Researcher: The target ends in a leucine, the tip of a largely hydrophobic tail. It is a phage gp6-like head-tail connector family protein from Enterobacterales, possibly just one domain, and the binder is an 87-residue helical minibinder.

Target: MSPTVEEVLLHCRIDDDAESTLISDYIEAAVDRAKNYLNRGLYEENIPEGDPDGLVIKGSIKLALLLAVGFWYENREAQQLPEGFFSLLSPYRFIPL

Starting binder: SVARLVESTYREIRRQNPDDPSASFLDAFYNSFLSFLERNPDISDEELLDLLERKAESEEVRRMMSDAELELFEELVRRVAEKAAAQ

Modeller: Every structure and binding verdict here comes from computation, not experiment. In the starting model, the binder's helix 2 lies along target residues S90 to L97, with helices 3 to 5 also reaching that stretch. Each mutant is built on, and compared with, the best binder so far, the reference.

Researcher: Which way does binding move with S32N+E69K?

Modeller: Downward, by prediction, and no reliable pose emerges. In helix 2, S32 hydrogen-bonds to the backbone of target I95, while E69 in helix 5 forms a salt bridge with target R93. Asparagine may not fit the serine's space, and lysine would repel arginine, so either could be responsible.

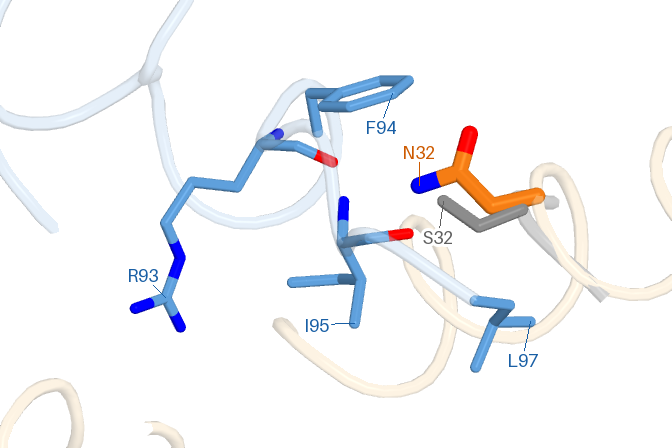
S32N overlaid on the earlier design's pose near target R93, I95 and L97, with the old side chain gray, the new one orange and target residues blue. Each close-up shows one of several predicted models, with close polar atoms joined by dashes; a bond that most other predictions lack is treated as absent in the text.

Researcher: Suppose we introduce F25V+A28I+F36V. What happens?

Modeller: Predicted binding decreases, with no dependable pose. All three sit in helix 2: F25 touches target R93 and I95, A28 target P91 and R93, and F36 target L97. The valines remove aromatic surface, isoleucine may crowd the alanine's spot, and all are β-branched, which helices tend to dislike.

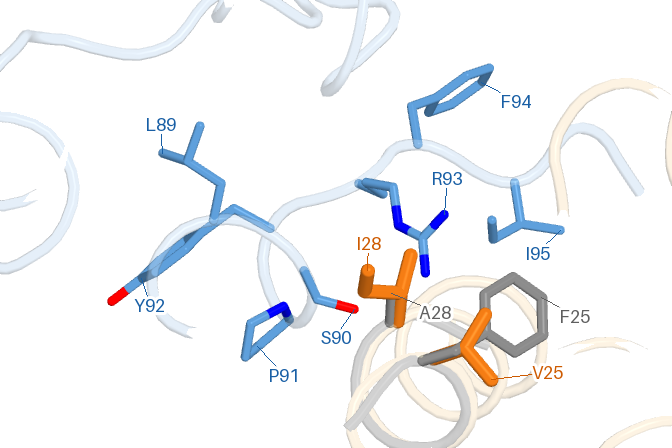
A28I and F25V overlaid on the earlier design's pose, near target P91, R93 and I95.

Researcher: How would I13L+S24G change engagement?

Modeller: It strengthens modelled engagement, and this becomes the reference. Position 13, in helix 1, has no lasting target contact either way. S24 gives up a hydrogen bond to target S90, and glycine only grazes S90 and P91. That bond looks dispensable, but the contacts don't explain the gain.

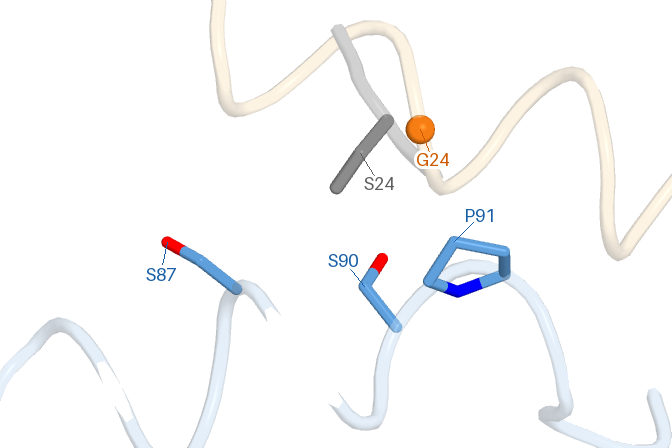
S24G beside target S87, S90 and P91.

Researcher: Does S22L+F25M+L51V make the binder stickier?

Modeller: Yes, stickier in the prediction, and all three are kept. Position 25 trades contact with target I95 for a backbone hydrogen bond to target S90. Position 22 stays off the interface, and 51 still just brushes target L97. Binder D20 newly meets target S87, and binder K55 and V61 meet target P96, suggesting a closer overall fit.

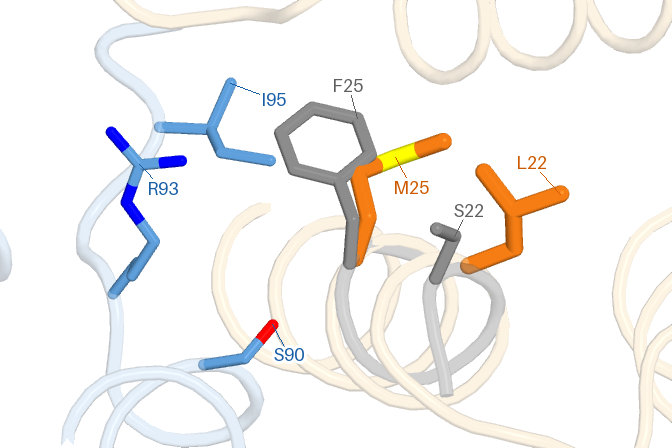
F25M and S22L, with target S90, R93 and I95.

Researcher: F29T+E69L: gain, loss or wash?

Modeller: A large predicted loss, and the pose becomes uncertain. F29 in helix 2 covers target L97, which small, polar threonine would do poorly. Leucine at 69 cannot pair with the charge of target R93. Both changes plausibly hurt.

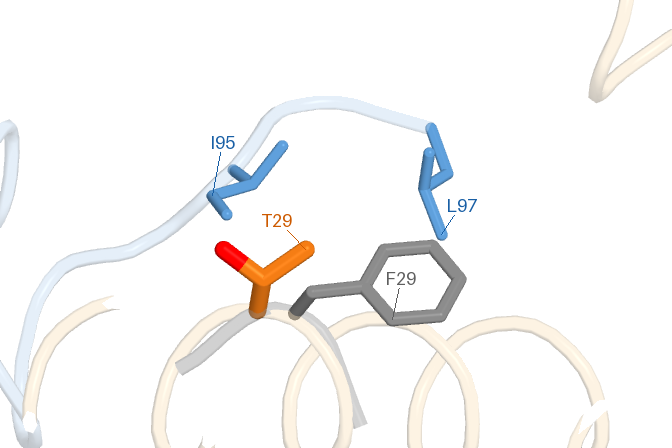
F29T overlaid on the earlier design's pose, beside target I95 and L97.

Researcher: What is the impact of M64Q?

Modeller: Computed binding strength decreases. M64 in helix 4 rests against target R93, I95 and P96. Glutamine retains the backbone hydrogen bond to R93 but leans toward target N39 instead, and binder K55 stops resting against target P96. This patch seems to want a nonpolar side chain.

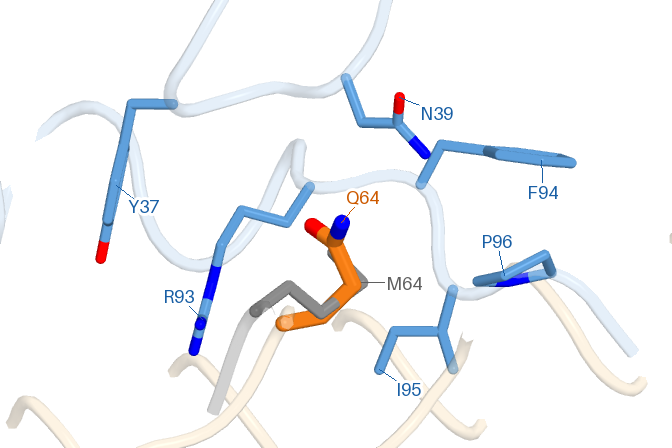
M64Q among target N39, R93, I95 and P96.

Researcher: Which direction for D20N+S32G+V61K+E69N?

Modeller: Sharply downward in the prediction, with no trustworthy pose. The replaced residues touch target S87, I95, P96 and R93, respectively. Glycine removes the hydroxyl at 32, lysine brings charge to a nonpolar contact, and asparagine at 69 cannot form a salt bridge. Their effects can't be separated.

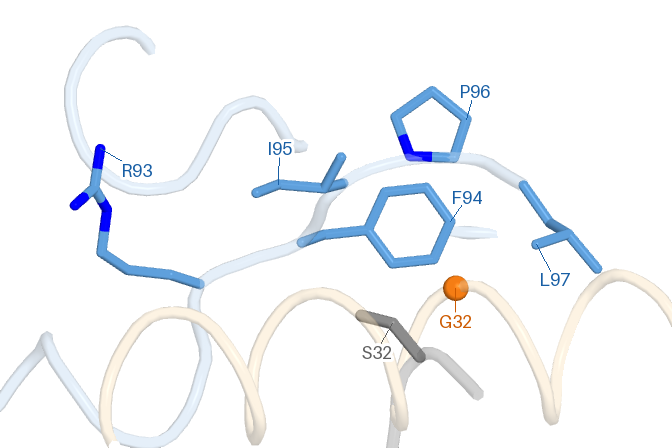
S32G near target R93, I95 and L97.

Researcher: What happens with D20E+M64I+E69L?

Modeller: Predicted binding decreases greatly, and the binder finds no settled position. D20E lengthens an acid next to target S87. Isoleucine keeps 64 hydrophobic but is branched and shorter in reach, while E69L again removes the charge facing target R93. No one mutation can be blamed.

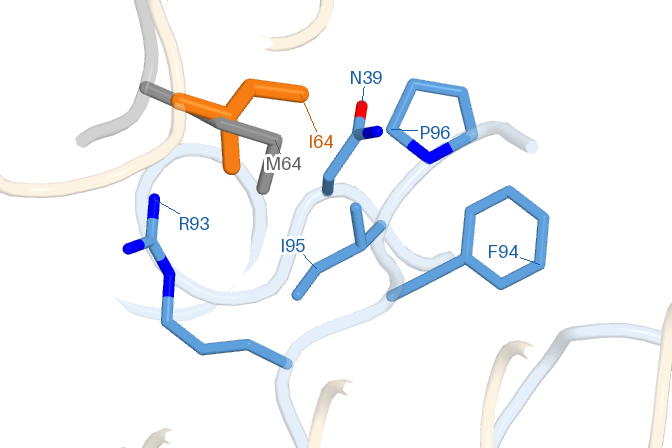
M64I near target R93, I95 and P96.

Researcher: How does S66N affect engagement?

Modeller: It is predicted to strengthen it, giving a new reference. Neither residue at this loop position keeps contact with the target, but binder V61 now reaches target I95. The loop may be adjusting how helix 4 sits.

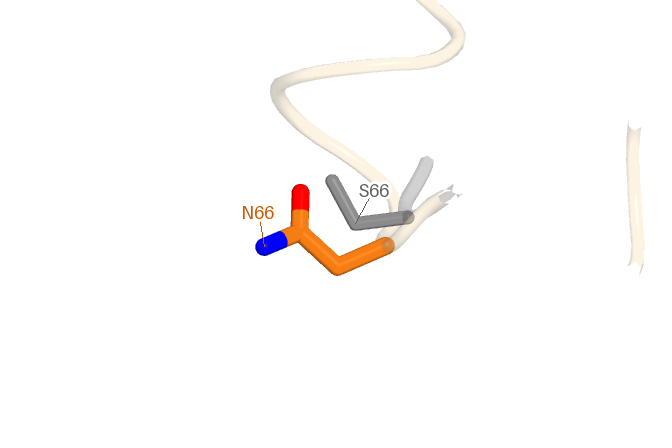
S66N, with no target residue close enough to draw.

Researcher: Is F29W stickier?

Modeller: No, far less sticky in the model. Tryptophan keeps the contact with target L97 and adds I95, which binder M25 also reaches. However, binder S32 no longer nestles against I95, and binder K55 loses both its packing and its hydrogen bond to target P96. The larger ring probably displaces the tail.

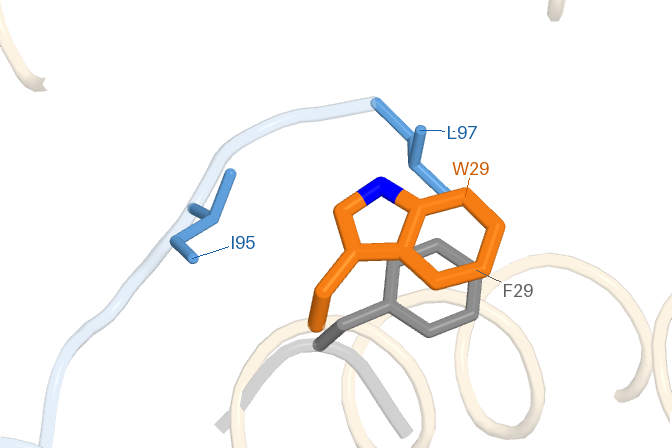
F29W beside target I95 and L97.

Researcher: Gain, loss or wash for S32W+E60V+V61W?

Modeller: A heavy predicted loss, without a credible pose. S32 holds target I95, E60 lies against target P96, and V61 touches both. Tryptophans in place of small residues likely fill the space the tail needs, though E60V may contribute too.

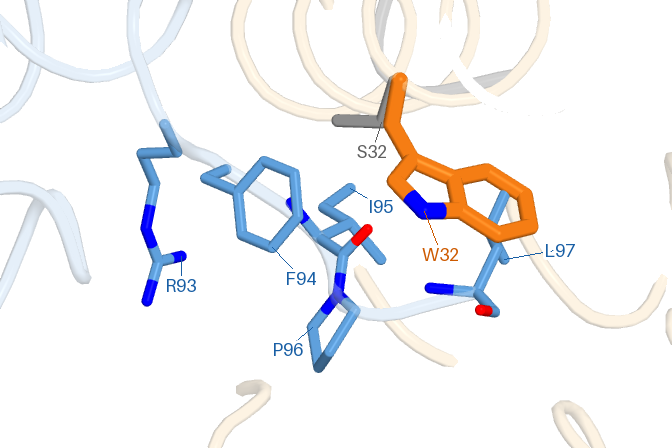
S32W overlaid on the earlier design's pose, near target I95, P96 and L97.

Researcher: What does P21K+A28S+E60D do to binding strength?

Modeller: It decreases, by prediction. Where P21 only skimmed the target, lysine contacts target F86 and makes a backbone hydrogen bond to target S90. S28 keeps alanine's contacts with target P91 and R93. But the shorter D60 hardly reaches target P96, and binder K55 slips off it too, which may outweigh the additions.

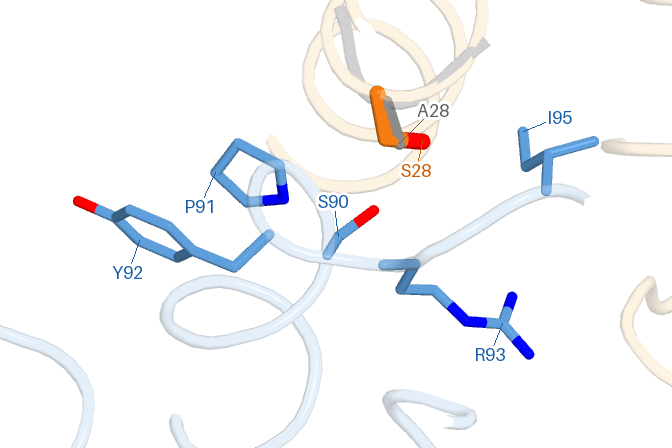
A28S near target P91, R93 and I95.

Researcher: Which way does L5Y+S35T+F36H+K55A move binding?

Modeller: Upward in the prediction, so all four join the reference. Positions 5 and 35 make no stable target contact, and H36 meets target L97 as phenylalanine did. In helix 3, A55 surrenders lysine's hydrogen bond to the backbone of target P96, yet binder V51 settles against L97 and binder A28 reaches target I95. Better packing may compensate, though no mutation is isolated.

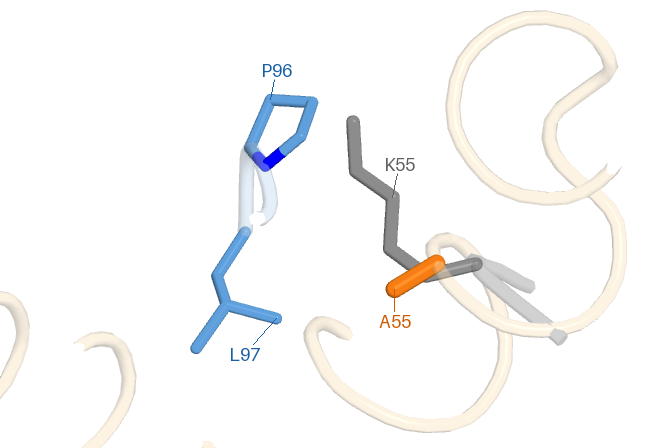
K55A beside target P96 and L97.

Researcher: What happens if we introduce M64A?

Modeller: Expected binding decreases. The backbone hydrogen bond to target R93 survives, but the side-chain contacts with target R93, I95 and P96 vanish, and binder V61 loses I95. Together with M64Q, this suggests that the position needs both length and nonpolar character.

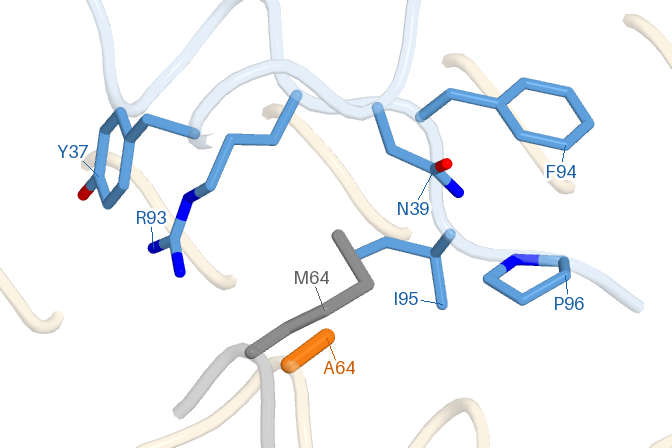
M64A near target R93, I95 and P96.

Researcher: How would V51T+V61I change engagement?

Modeller: Modelled engagement is about unchanged, so the reference stands. Threonine, shaped like valine, still touches target L97, and I61 still touches target I95 and P96. Binder M64 loses P96, and binder E69 loses its salt bridge with target R93, at no evident net cost.

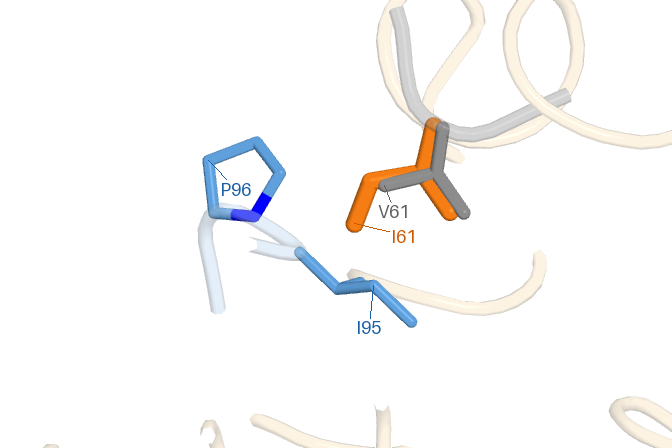
V61I in the double mutant, beside target I95 and P96.

Researcher: Is V61I alone any stickier?

Modeller: No, it is predicted to be about equally sticky and isn't kept. It holds the same contacts and causes the same losses at binder M64 and E69. Those losses therefore follow the larger side chain at 61, and V51T appears roughly neutral.

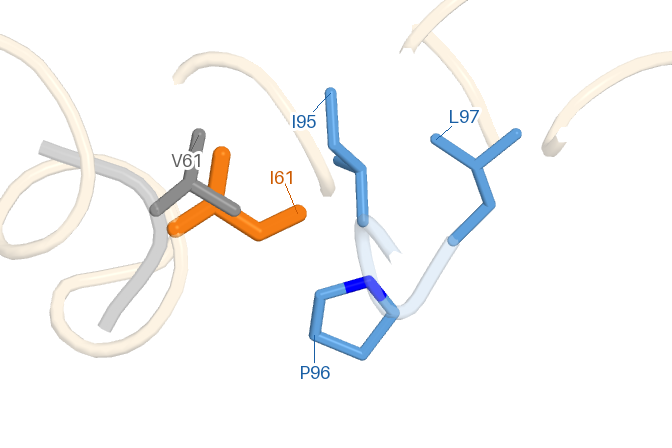
V61I alone, beside target I95, P96 and L97.

Researcher: P18A: gain, loss or wash?

Modeller: A predicted gain, and it becomes the reference. This loop position has no persistent target contact before or after. Removing proline frees the backbone, but the contacts offer no explanation.

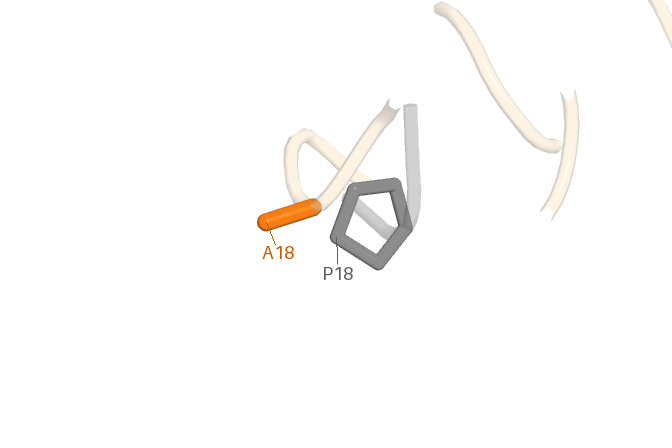
P18A, with no target residue close enough to draw.

Researcher: What is the impact of G24P+S32Q?

Modeller: Computed binding strength falls steeply. P24 now rests against target P91, which glycine only brushed, but proline can distort a helix. Q32 spreads over target F94, I95 and L97 while losing serine's hydrogen bond to the I95 backbone, and binder F33 loses L97. Glutamine may push the tail away, though the proline could share the blame.

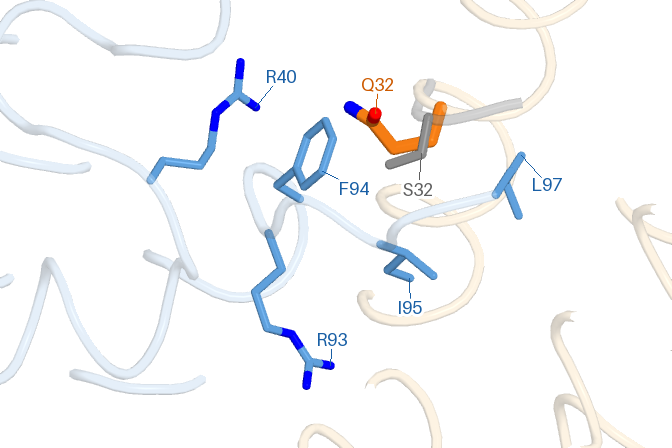
S32Q among target F94, I95 and L97.

Researcher: And the direction for A28I+R39V?

Modeller: Strongly downward by prediction, with no convincing pose. A28 fits against target P91, R93 and I95, where isoleucine may be too bulky. Valine at 39, also in helix 2, removes the binder's salt bridge with target D53. Either could account for it.

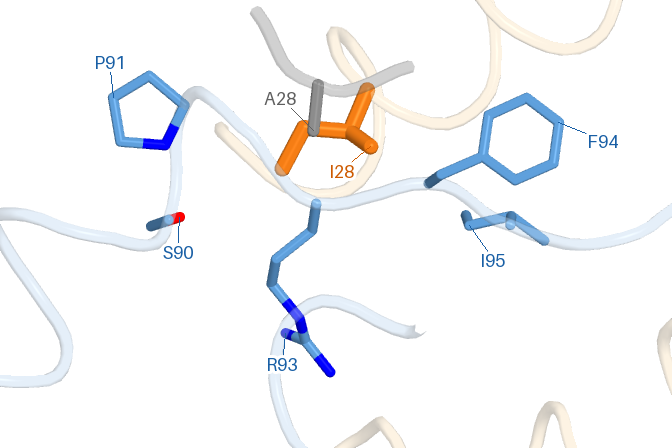
A28I overlaid on the earlier design's pose, near target P91, R93 and I95.

Researcher: Which design comes out best overall?

Modeller: The reference reached with P18A, carrying L5Y+I13L+P18A+S22L+S24G+F25M+S35T+F36H+L51V+K55A+S66N. It is predicted to bind far better than the start, and its interface is modelled with confidence.

Final binder: SVARYVESTYRELRRQNADDPLAGMLDAFYNSFLTHLERNPDISDEELLDVLERAAESEEVRRMMNDAELELFEELVRRVAEKAAAQ

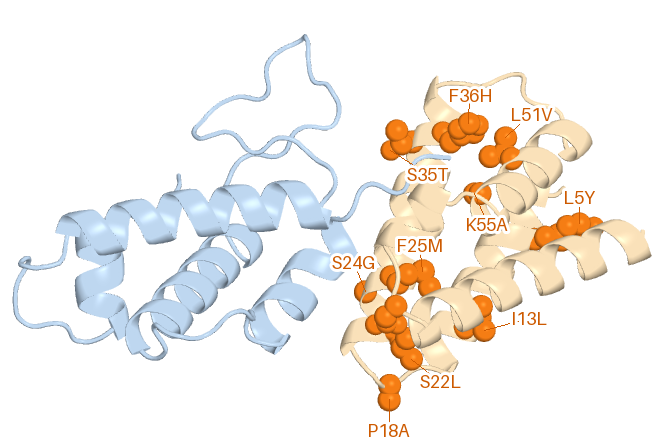
The final complex, with the target pale blue, the binder pale orange and side chains that differ from the start as orange spheres.

Researcher: So what does this target want from a binder?

Modeller: The predictions favor a snug, mostly nonpolar groove for its tail. Binder F29, F33, H36 and V51 surround target L97, while binder E60, V61 and M64 cover target I95 and P96. The clearest preferences, from single mutations, are phenylalanine over tryptophan at 29 and long, nonpolar methionine over glutamine or alanine at 64. Position 61 accepts valine or isoleucine.

They also favor small A28 against target P91, S32 bonding to the target I95 backbone, and binder E69 and R39 opposite target R93 and D53. That evidence is weaker, since these changed only alongside other mutations, and the E69 bridge can lapse without a predicted penalty. Backbone hydrogen bonds from binder M25 and M64 to target S90 and R93 round out the interface, and loop changes away from it can help. Avoid crowding 28, 29 and 32, stripping nonpolar surface from 64, or removing the acid at 69.